The target is the KH domain of polyribonucleotide nucleotidyltransferase from Christiangramia forsetii. Its site spans helices joined by a glycine-rich loop, along with neighbouring strands that carry hydrophobic and acidic side chains.

Target sequence: PKMITRRIPNEFIGALIGPGGKVIQELQKETGTTIVINEDPVTEEGIIEILGTEQEGIDKVIAKI

The starting design is a helical minibinder of 94 residues: SPARDERELEEAARGRAALRRELERKAAGLRRRVEATGDPRERQRLADQANRLVDDFVRRARRHGRKVRSGRLRRKLLRRMLIAGWHLYQAVVS

Here is the predicted structure of the unmutated complex.
Amino acid sequence: PKMITRRIPNEFIGALIGPGGKVIQELQKETGTTIVINEDPVTEEGIIEILGTEQEGIDKVIAKI
Amino acid sequence: SPARDERELEEAARGRAALRRELERKAAGLRRRVEATGDPRERQRLADQANRLVDDFVRRARRHGRKVRSGRLRRKLLRRMLIAGWHLYQAVVS
């Protein structure tokens, strides 16, 4: 298993999750990944951790964020 | 005003913490039911309940945040609420 971390502007967190969490749920399903979202306590950036067994799935998440 | 901003943060934190604890308890209950069932239809019903639980959490947390006059603080609280809701959902369905 691999974990890749990316930072995004915090104003994009809502769009990534989507209404009722539907956007991020579908993204996880399509890519076979688990996505954990946190906020940097100093910079307030979104910190996205992408967990997966295949690099292709992780790359797809990165492309969409 | 720094004193006013401090009061707003303290009030928002208290209301949000109590709400979060309540909804964490409910999420844990749903998780136990998810772990106990082998029925895919029941697992889907529990996932739907988790969605509704998170929607209720978001709605109630937004009501607490309406007391916060600072737009910056309100946006910050909204972000934290959304992240917390996603964590709650994942805790139930993972």
């Amino acid at each position: 298993p691999k974990m890749i971390t990316r930072r995004i502007p915090n104003e994009f967190i809502g769009a990534l999750i989507g209404p009722g969490g539907k956007v991020i749920q579908e993204l996880q399903k399509e890519t076979g990944t688990t996505i954990v979202i946190n906020e940097d306590p100093v910079t307030e950036e979104g910190i996205i951790e992408i967990l997966g067994t295949e690099q292709e799935g992780i790359d797809k998440v990165i492309a969409k964020i | 005003s720094p004193a006013r901003d401090e009061r707003e943060l303290e009030e928002a934190a208290r209301g949000r913490a109590a709400l979060r604890r309540e909804l964490e308890r409910k999420a844990a209950g749903l998780r136990r039911r998810v772990e106990a069932t082998g029925d895919p239809r029941e697992r889907q019903r529990l996932a739907d309940q988790a969605n509704r639980l998170v929607d209720d959490f978001v709605r109630r947390a937004r009501r607490h945040g309406r007391k916060v006059r600072s737009g910056r603080l309100r946006r910050k609280l909204l972000r934290r609420m959304l992240i917390a809701g996603w964590h709650l959902y994942q805790a139930v369905v993972s």

All structures here are computed, and every verdict on binding comes from a prediction of the interface, not from a measurement. Each mutant is made from the running best, initially the starting design, and compared with it.

What does Y89N, in the binder's third helix, do to binding?

Prediction: It is expected to hurt. Y89 rests against target Q25 and hydrogen-bonds to it, whereas the much shorter asparagine hardly reaches that residue. The loss of reach is the likely cost.

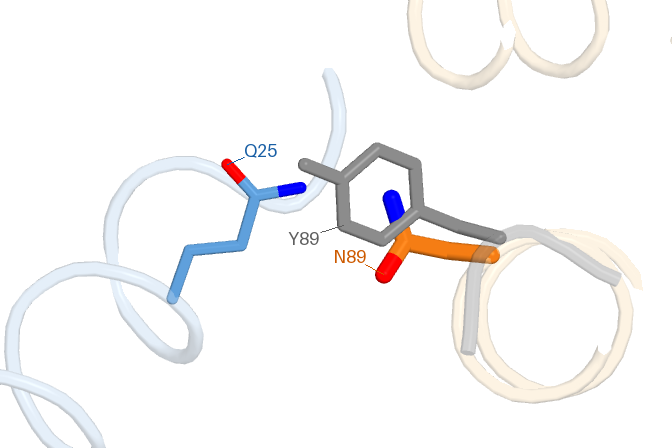
Y89N beside target Q25, with the old side chain in gray, the new one in orange and the target in blue. Dashes in these pictures mark polar contacts in a single prediction; only those that persist from model to model count as bonds in the text.

How does Q90Y, one position along, fare?

Prediction: It is predicted to diminish binding sharply. Q90 hydrogen-bonds to target Q28 and the backbone of target I35, linking a helix and a strand. Tyrosine trades these bonds for packing against target T34, which suggests that a bulky ring cannot stand in for the amide here.

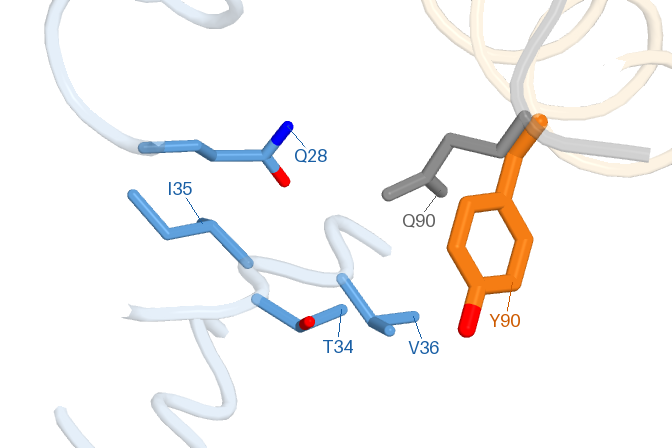
Q90Y with target Q28, T34, I35 and V36.

What happens when D55E in the second helix is combined with R72K, K76N and R79N in the third?

Prediction: Together they are expected to hurt badly. The salt bridges from binder R72, K76 and R79 to target E44 disappear, as does that from R79 to target E39. The asparagines form neutral hydrogen bonds instead, and binder E55 lies against target G20. Lost charge pairing is a plausible cause, though no single mutation can be blamed.

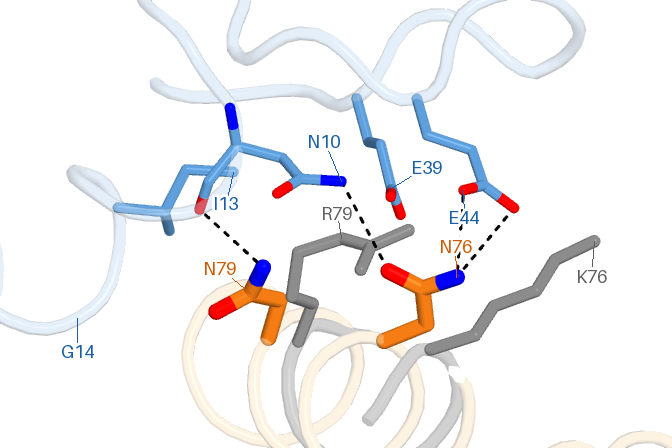
R79N and K76N with target N10, I13, E39 and E44.

What is the effect of Y89R?

Prediction: Modelled binding diminishes greatly. Arginine hydrogen-bonds to the backbone of target G20 in the loop, giving up the tyrosine's hold on target Q25. Binder Q90 also loses its bond to the target I35 backbone. Length alone apparently does not satisfy this position.

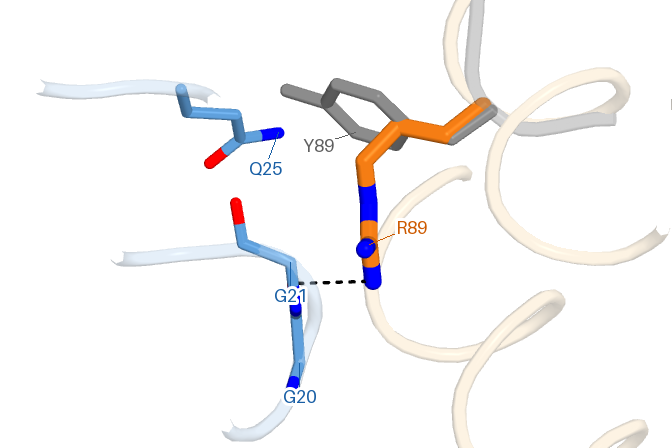
Y89R with target G20, G21 and Q25.

Does R79K, in the third helix, change binding?

Prediction: Yes, it is expected to hurt a great deal. Lysine keeps the positive charge and sits against target N10 and I13, but it lacks the arginine's salt bridges to target E39 and E44. The longer reach and broad guanidinium group of arginine probably let it span these glutamates.

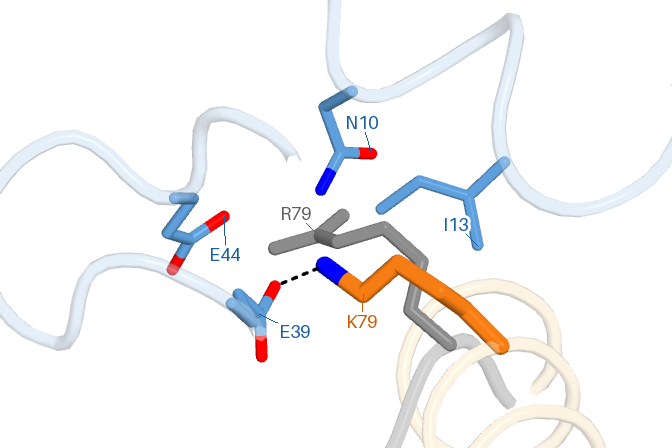
R79K with target N10, I13, E39 and E44.

How does Y89H compare with the running best?

Prediction: It is predicted to diminish binding steeply. The smaller ring still leans on target Q25 but makes no hydrogen bond to it, and binder Q90 loses its bond to target Q28. Asparagine, arginine and histidine all forfeit the Q25 bond, so it likely matters. The contacts leave unclear why asparagine costs the least.

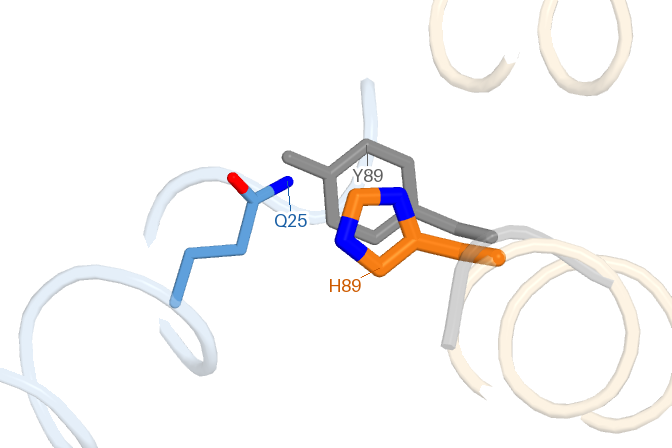
Y89H beside target Q25.

What follows from making D55Q, R72F, R79P and Y89Q together?

Prediction: This mutant is expected to hurt binding severely. It cannot be placed reliably on the target, so its contacts are unknown. It removes side chains that engage target E39, E44 and Q25, and proline may distort the third helix, but these effects cannot be separated.

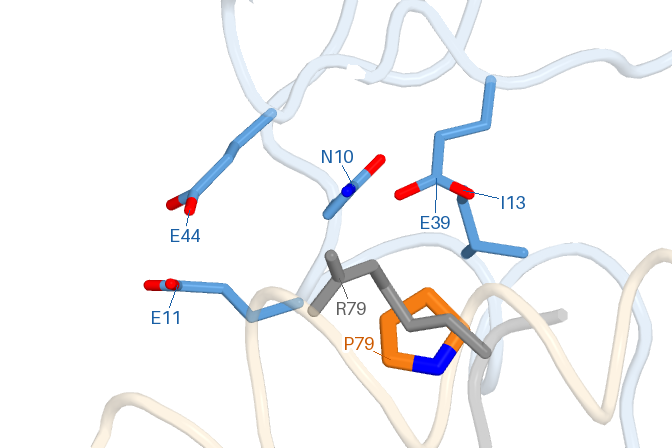
R79P with target N10, E11, I13, E39 and E44.

What does K76Q do on its own?

Prediction: Binding is expected to stay about the same, and the mutation is not kept. A hydrogen bond to target E44 replaces the lysine's salt bridge and packing. A neutral polar contact seems sufficient here, perhaps because binder R72 and R79 still pair with that glutamate.

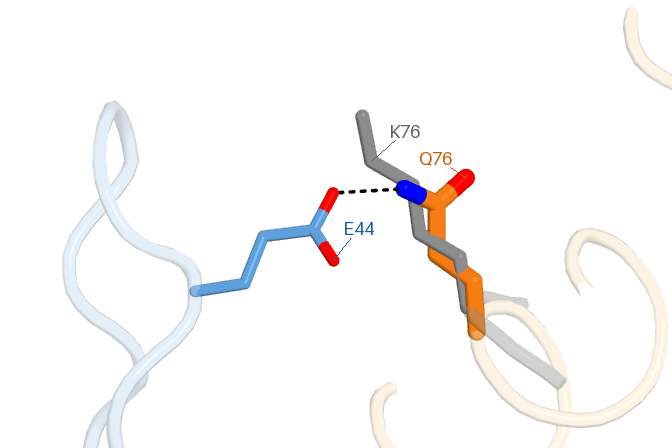
K76Q beside target E44.

How does L9F, in the first helix, affect binding?

Prediction: It is predicted to boost binding, and this mutant becomes the running best. Neither leucine nor phenylalanine makes lasting contact with the target, so the contacts do not explain the gain. The larger side chain might alter how the binder's own helices fit together.

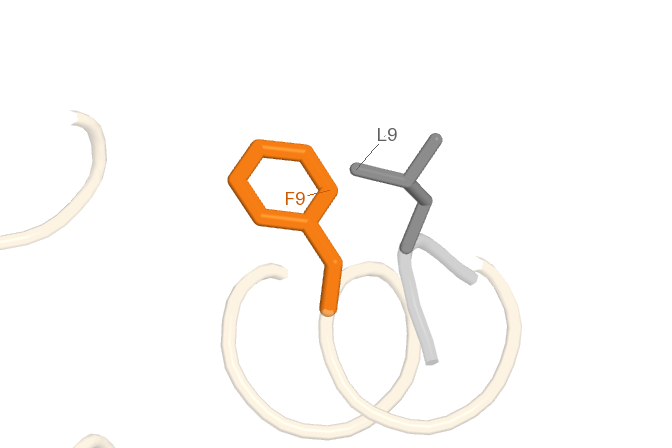
L9F, with no target residue near enough to be drawn.

With F9 in the binder, what comes of K76N, R79Q, W86Y and H87R?

Prediction: Modelled binding diminishes drastically, and no dependable bound arrangement emerges. In the running best, W86 nestles among target I24, Q25, Q28 and I37 and hydrogen-bonds to the target I35 backbone, while binder H87 bonds to target N38 and the I37 backbone. Replacing these along with binder R79 probably disturbs both the hydrophobic centre and the charge pairing.

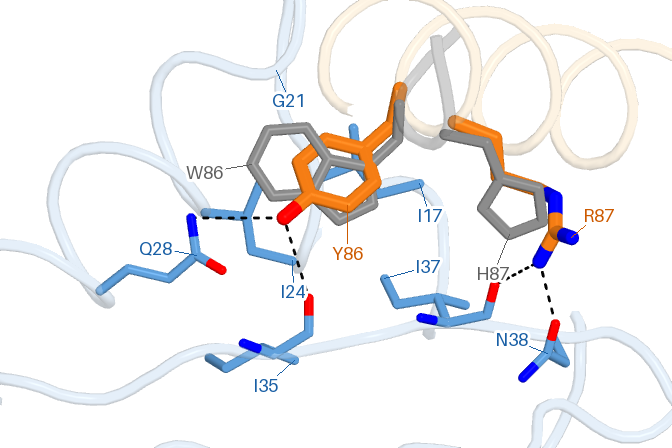
W86Y and H87R with target I17, I24, Q28, I35, I37 and N38.

What is the combined effect of L23A and A36R in the first helix, Q44R in the second and S94Q at the binder's C-terminus?

Prediction: They are expected to help, and all are carried into the running best. Only binder Q94 gains steady contacts, hydrogen-bonding to target Q28 and T34 where serine has no regular partner. Meanwhile, binder Q90 lets go of target Q28. The other mutations could act indirectly, so the credit belongs to the set.

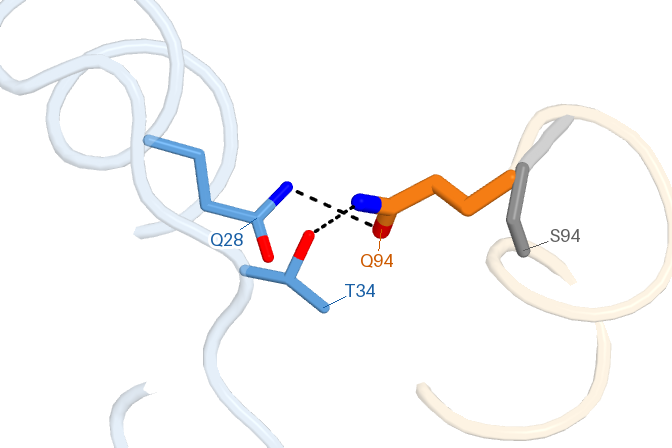
S94Q with target Q28 and T34.

What happens when Q94N shortens that terminal side chain?

Prediction: Expected binding is essentially unchanged, and the running best keeps Q94. Asparagine only grazes target T34 and loses the glutamine's hydrogen bonds. This suggests that those bonds contribute little and may not account for the previous mutant's gain.

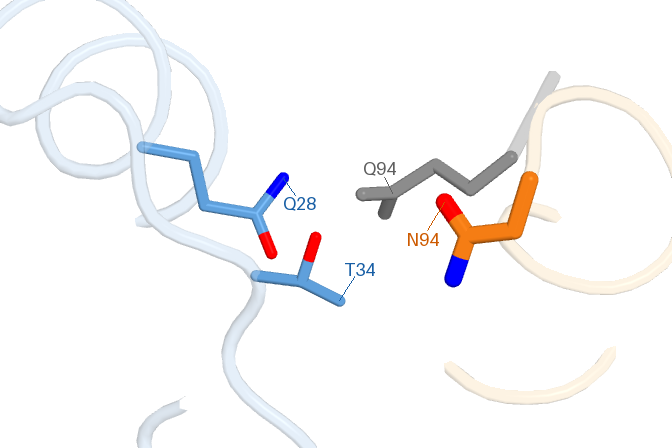
Q94N with target Q28 and T34.

How does the binder fare with N51D in the second helix plus K76R, H87R and Y89H?

Prediction: The combination is predicted to diminish binding. Binder positions 51 and 89 stop hydrogen-bonding to target Q25, although H89 still touches it. Binder R87 bonds to target N38 in place of the I37 backbone, and binder R76 preserves the salt bridge to target E44. The losses at Q25 fit the earlier Y89 mutants, but their share is not isolated.

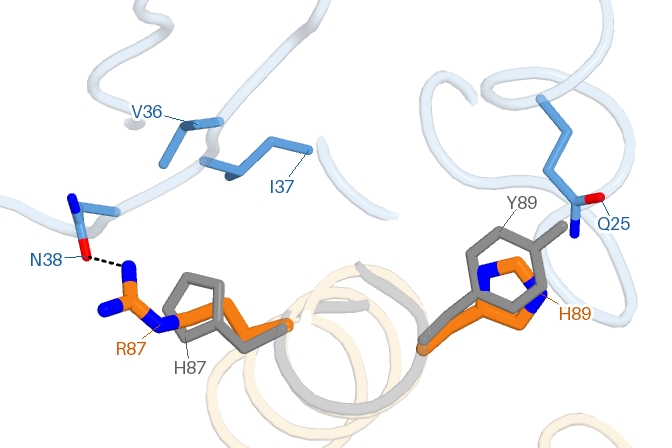
H87R and Y89H with target Q25, V36, I37 and N38.

What do R79K, W86Y, H87P and Q90N do together?

Prediction: They are expected to hurt heavily, leaving the binder's placement too uncertain to read new contacts. Binder W86, H87 and Q90 normally hydrogen-bond to the backbone of a target strand, at I35 and I37. Shorter side chains may not reach it, proline tends to break helices, and R79K is already costly alone.

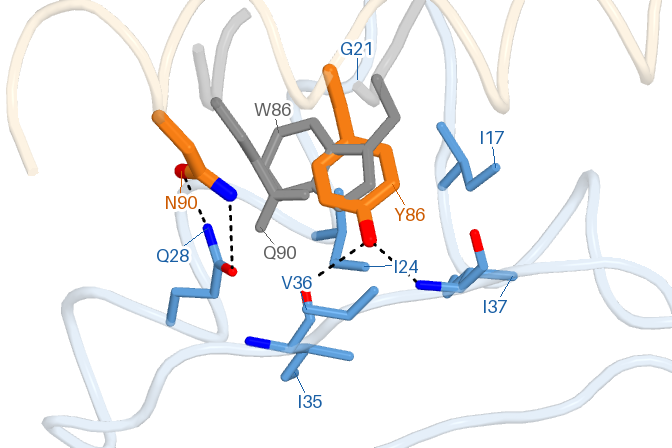
W86Y and Q90N with target I17, I24, Q28, I35 and I37.

What about R72N, R79Q, W86M and Q90M?

Prediction: Binding is predicted to diminish greatly, again with no trustworthy model of the complex. Binder R72 has no persistent target contact in the running best, so the other mutations seem likelier causes. Glutamine lacks the charge of R79, and methionine side chains cannot donate the hydrogen bonds that W86 and Q90 offer the target I35 backbone.

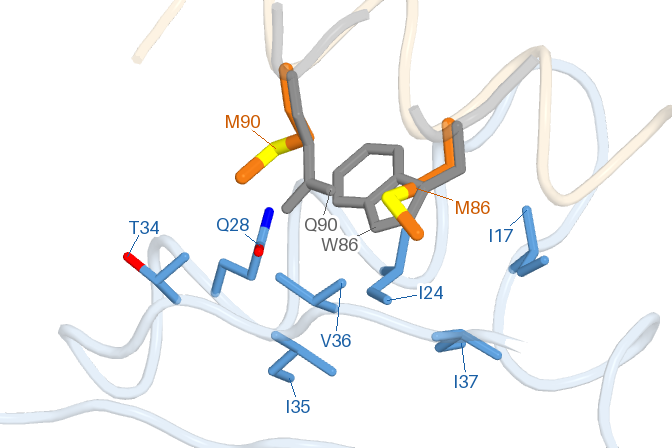
W86M and Q90M with target I17, I24, Q28, T34, I35 and I37.

How does V58E, in the second helix, affect binding?

Prediction: It is predicted to boost binding and joins the running best. Valine has no steady contact with the target, whereas glutamate hydrogen-bonds to the backbone of target G20, which has no side chain to shield it. Binder V54 also settles against G20, binder D55 forms a salt bridge with target K22, and binder L82 meets target G14, although binder I83 leaves target I37. Closer engagement around the loop probably explains the gain.

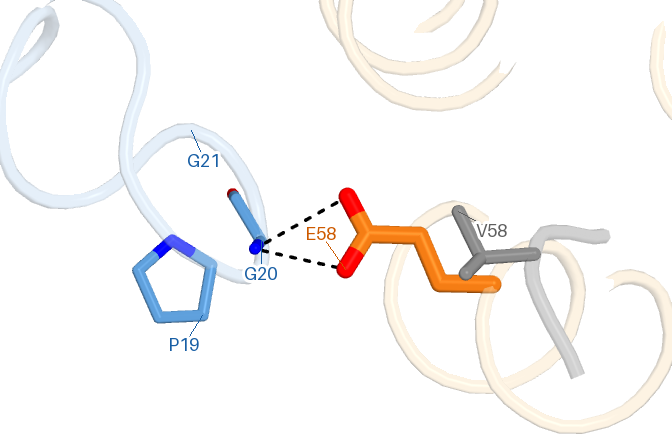
V58E with target P19, G20 and G21.

The best design overall carries L9F, L23A, A36R, Q44R, V58E and S94Q, and is predicted to bind far better than the start, with a confidently modelled interface.

Its sequence is: SPARDEREFEEAARGRAALRREAERKAAGLRRRVERTGDPRERRRLADQANRLVDDFERRARRHGRKVRSGRLRRKLLRRMLIAGWHLYQAVVQ

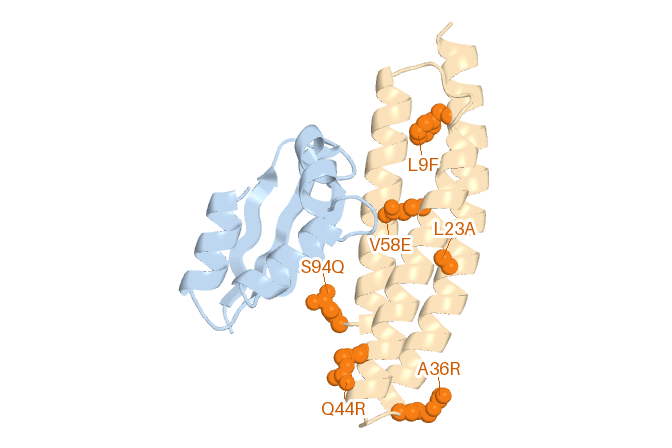
The whole final complex, with the target in pale blue, the binder in pale orange and side chains that differ from the start as orange spheres.

Against this target, the predictions favor an interface carried by the binder's third helix. Single mutations give the clearest support to arginine at 79, spanning target E39 and E44; tyrosine at 89, packing against and hydrogen-bonding to target Q25; and glutamine at 90, reaching the target I35 backbone. Binder W86 supplies a large ring for the hydrophobic centre and, with H87, bonds to the target strand, although these two are only ever changed alongside others. On the second helix, the predictions favor glutamate at 58 facing the glycine-rich loop.

Binder positions 76 and 94 are more forgiving, accepting glutamine and asparagine respectively, and phenylalanine at 9 is favored without any steady target contact. The predictions argue against stripping positive charge from the face that meets the target's glutamates, giving up hydrogen bonds to target Q25 or the strand backbone, placing a bulky ring at binder position 90 and, probably, putting proline in the third helix.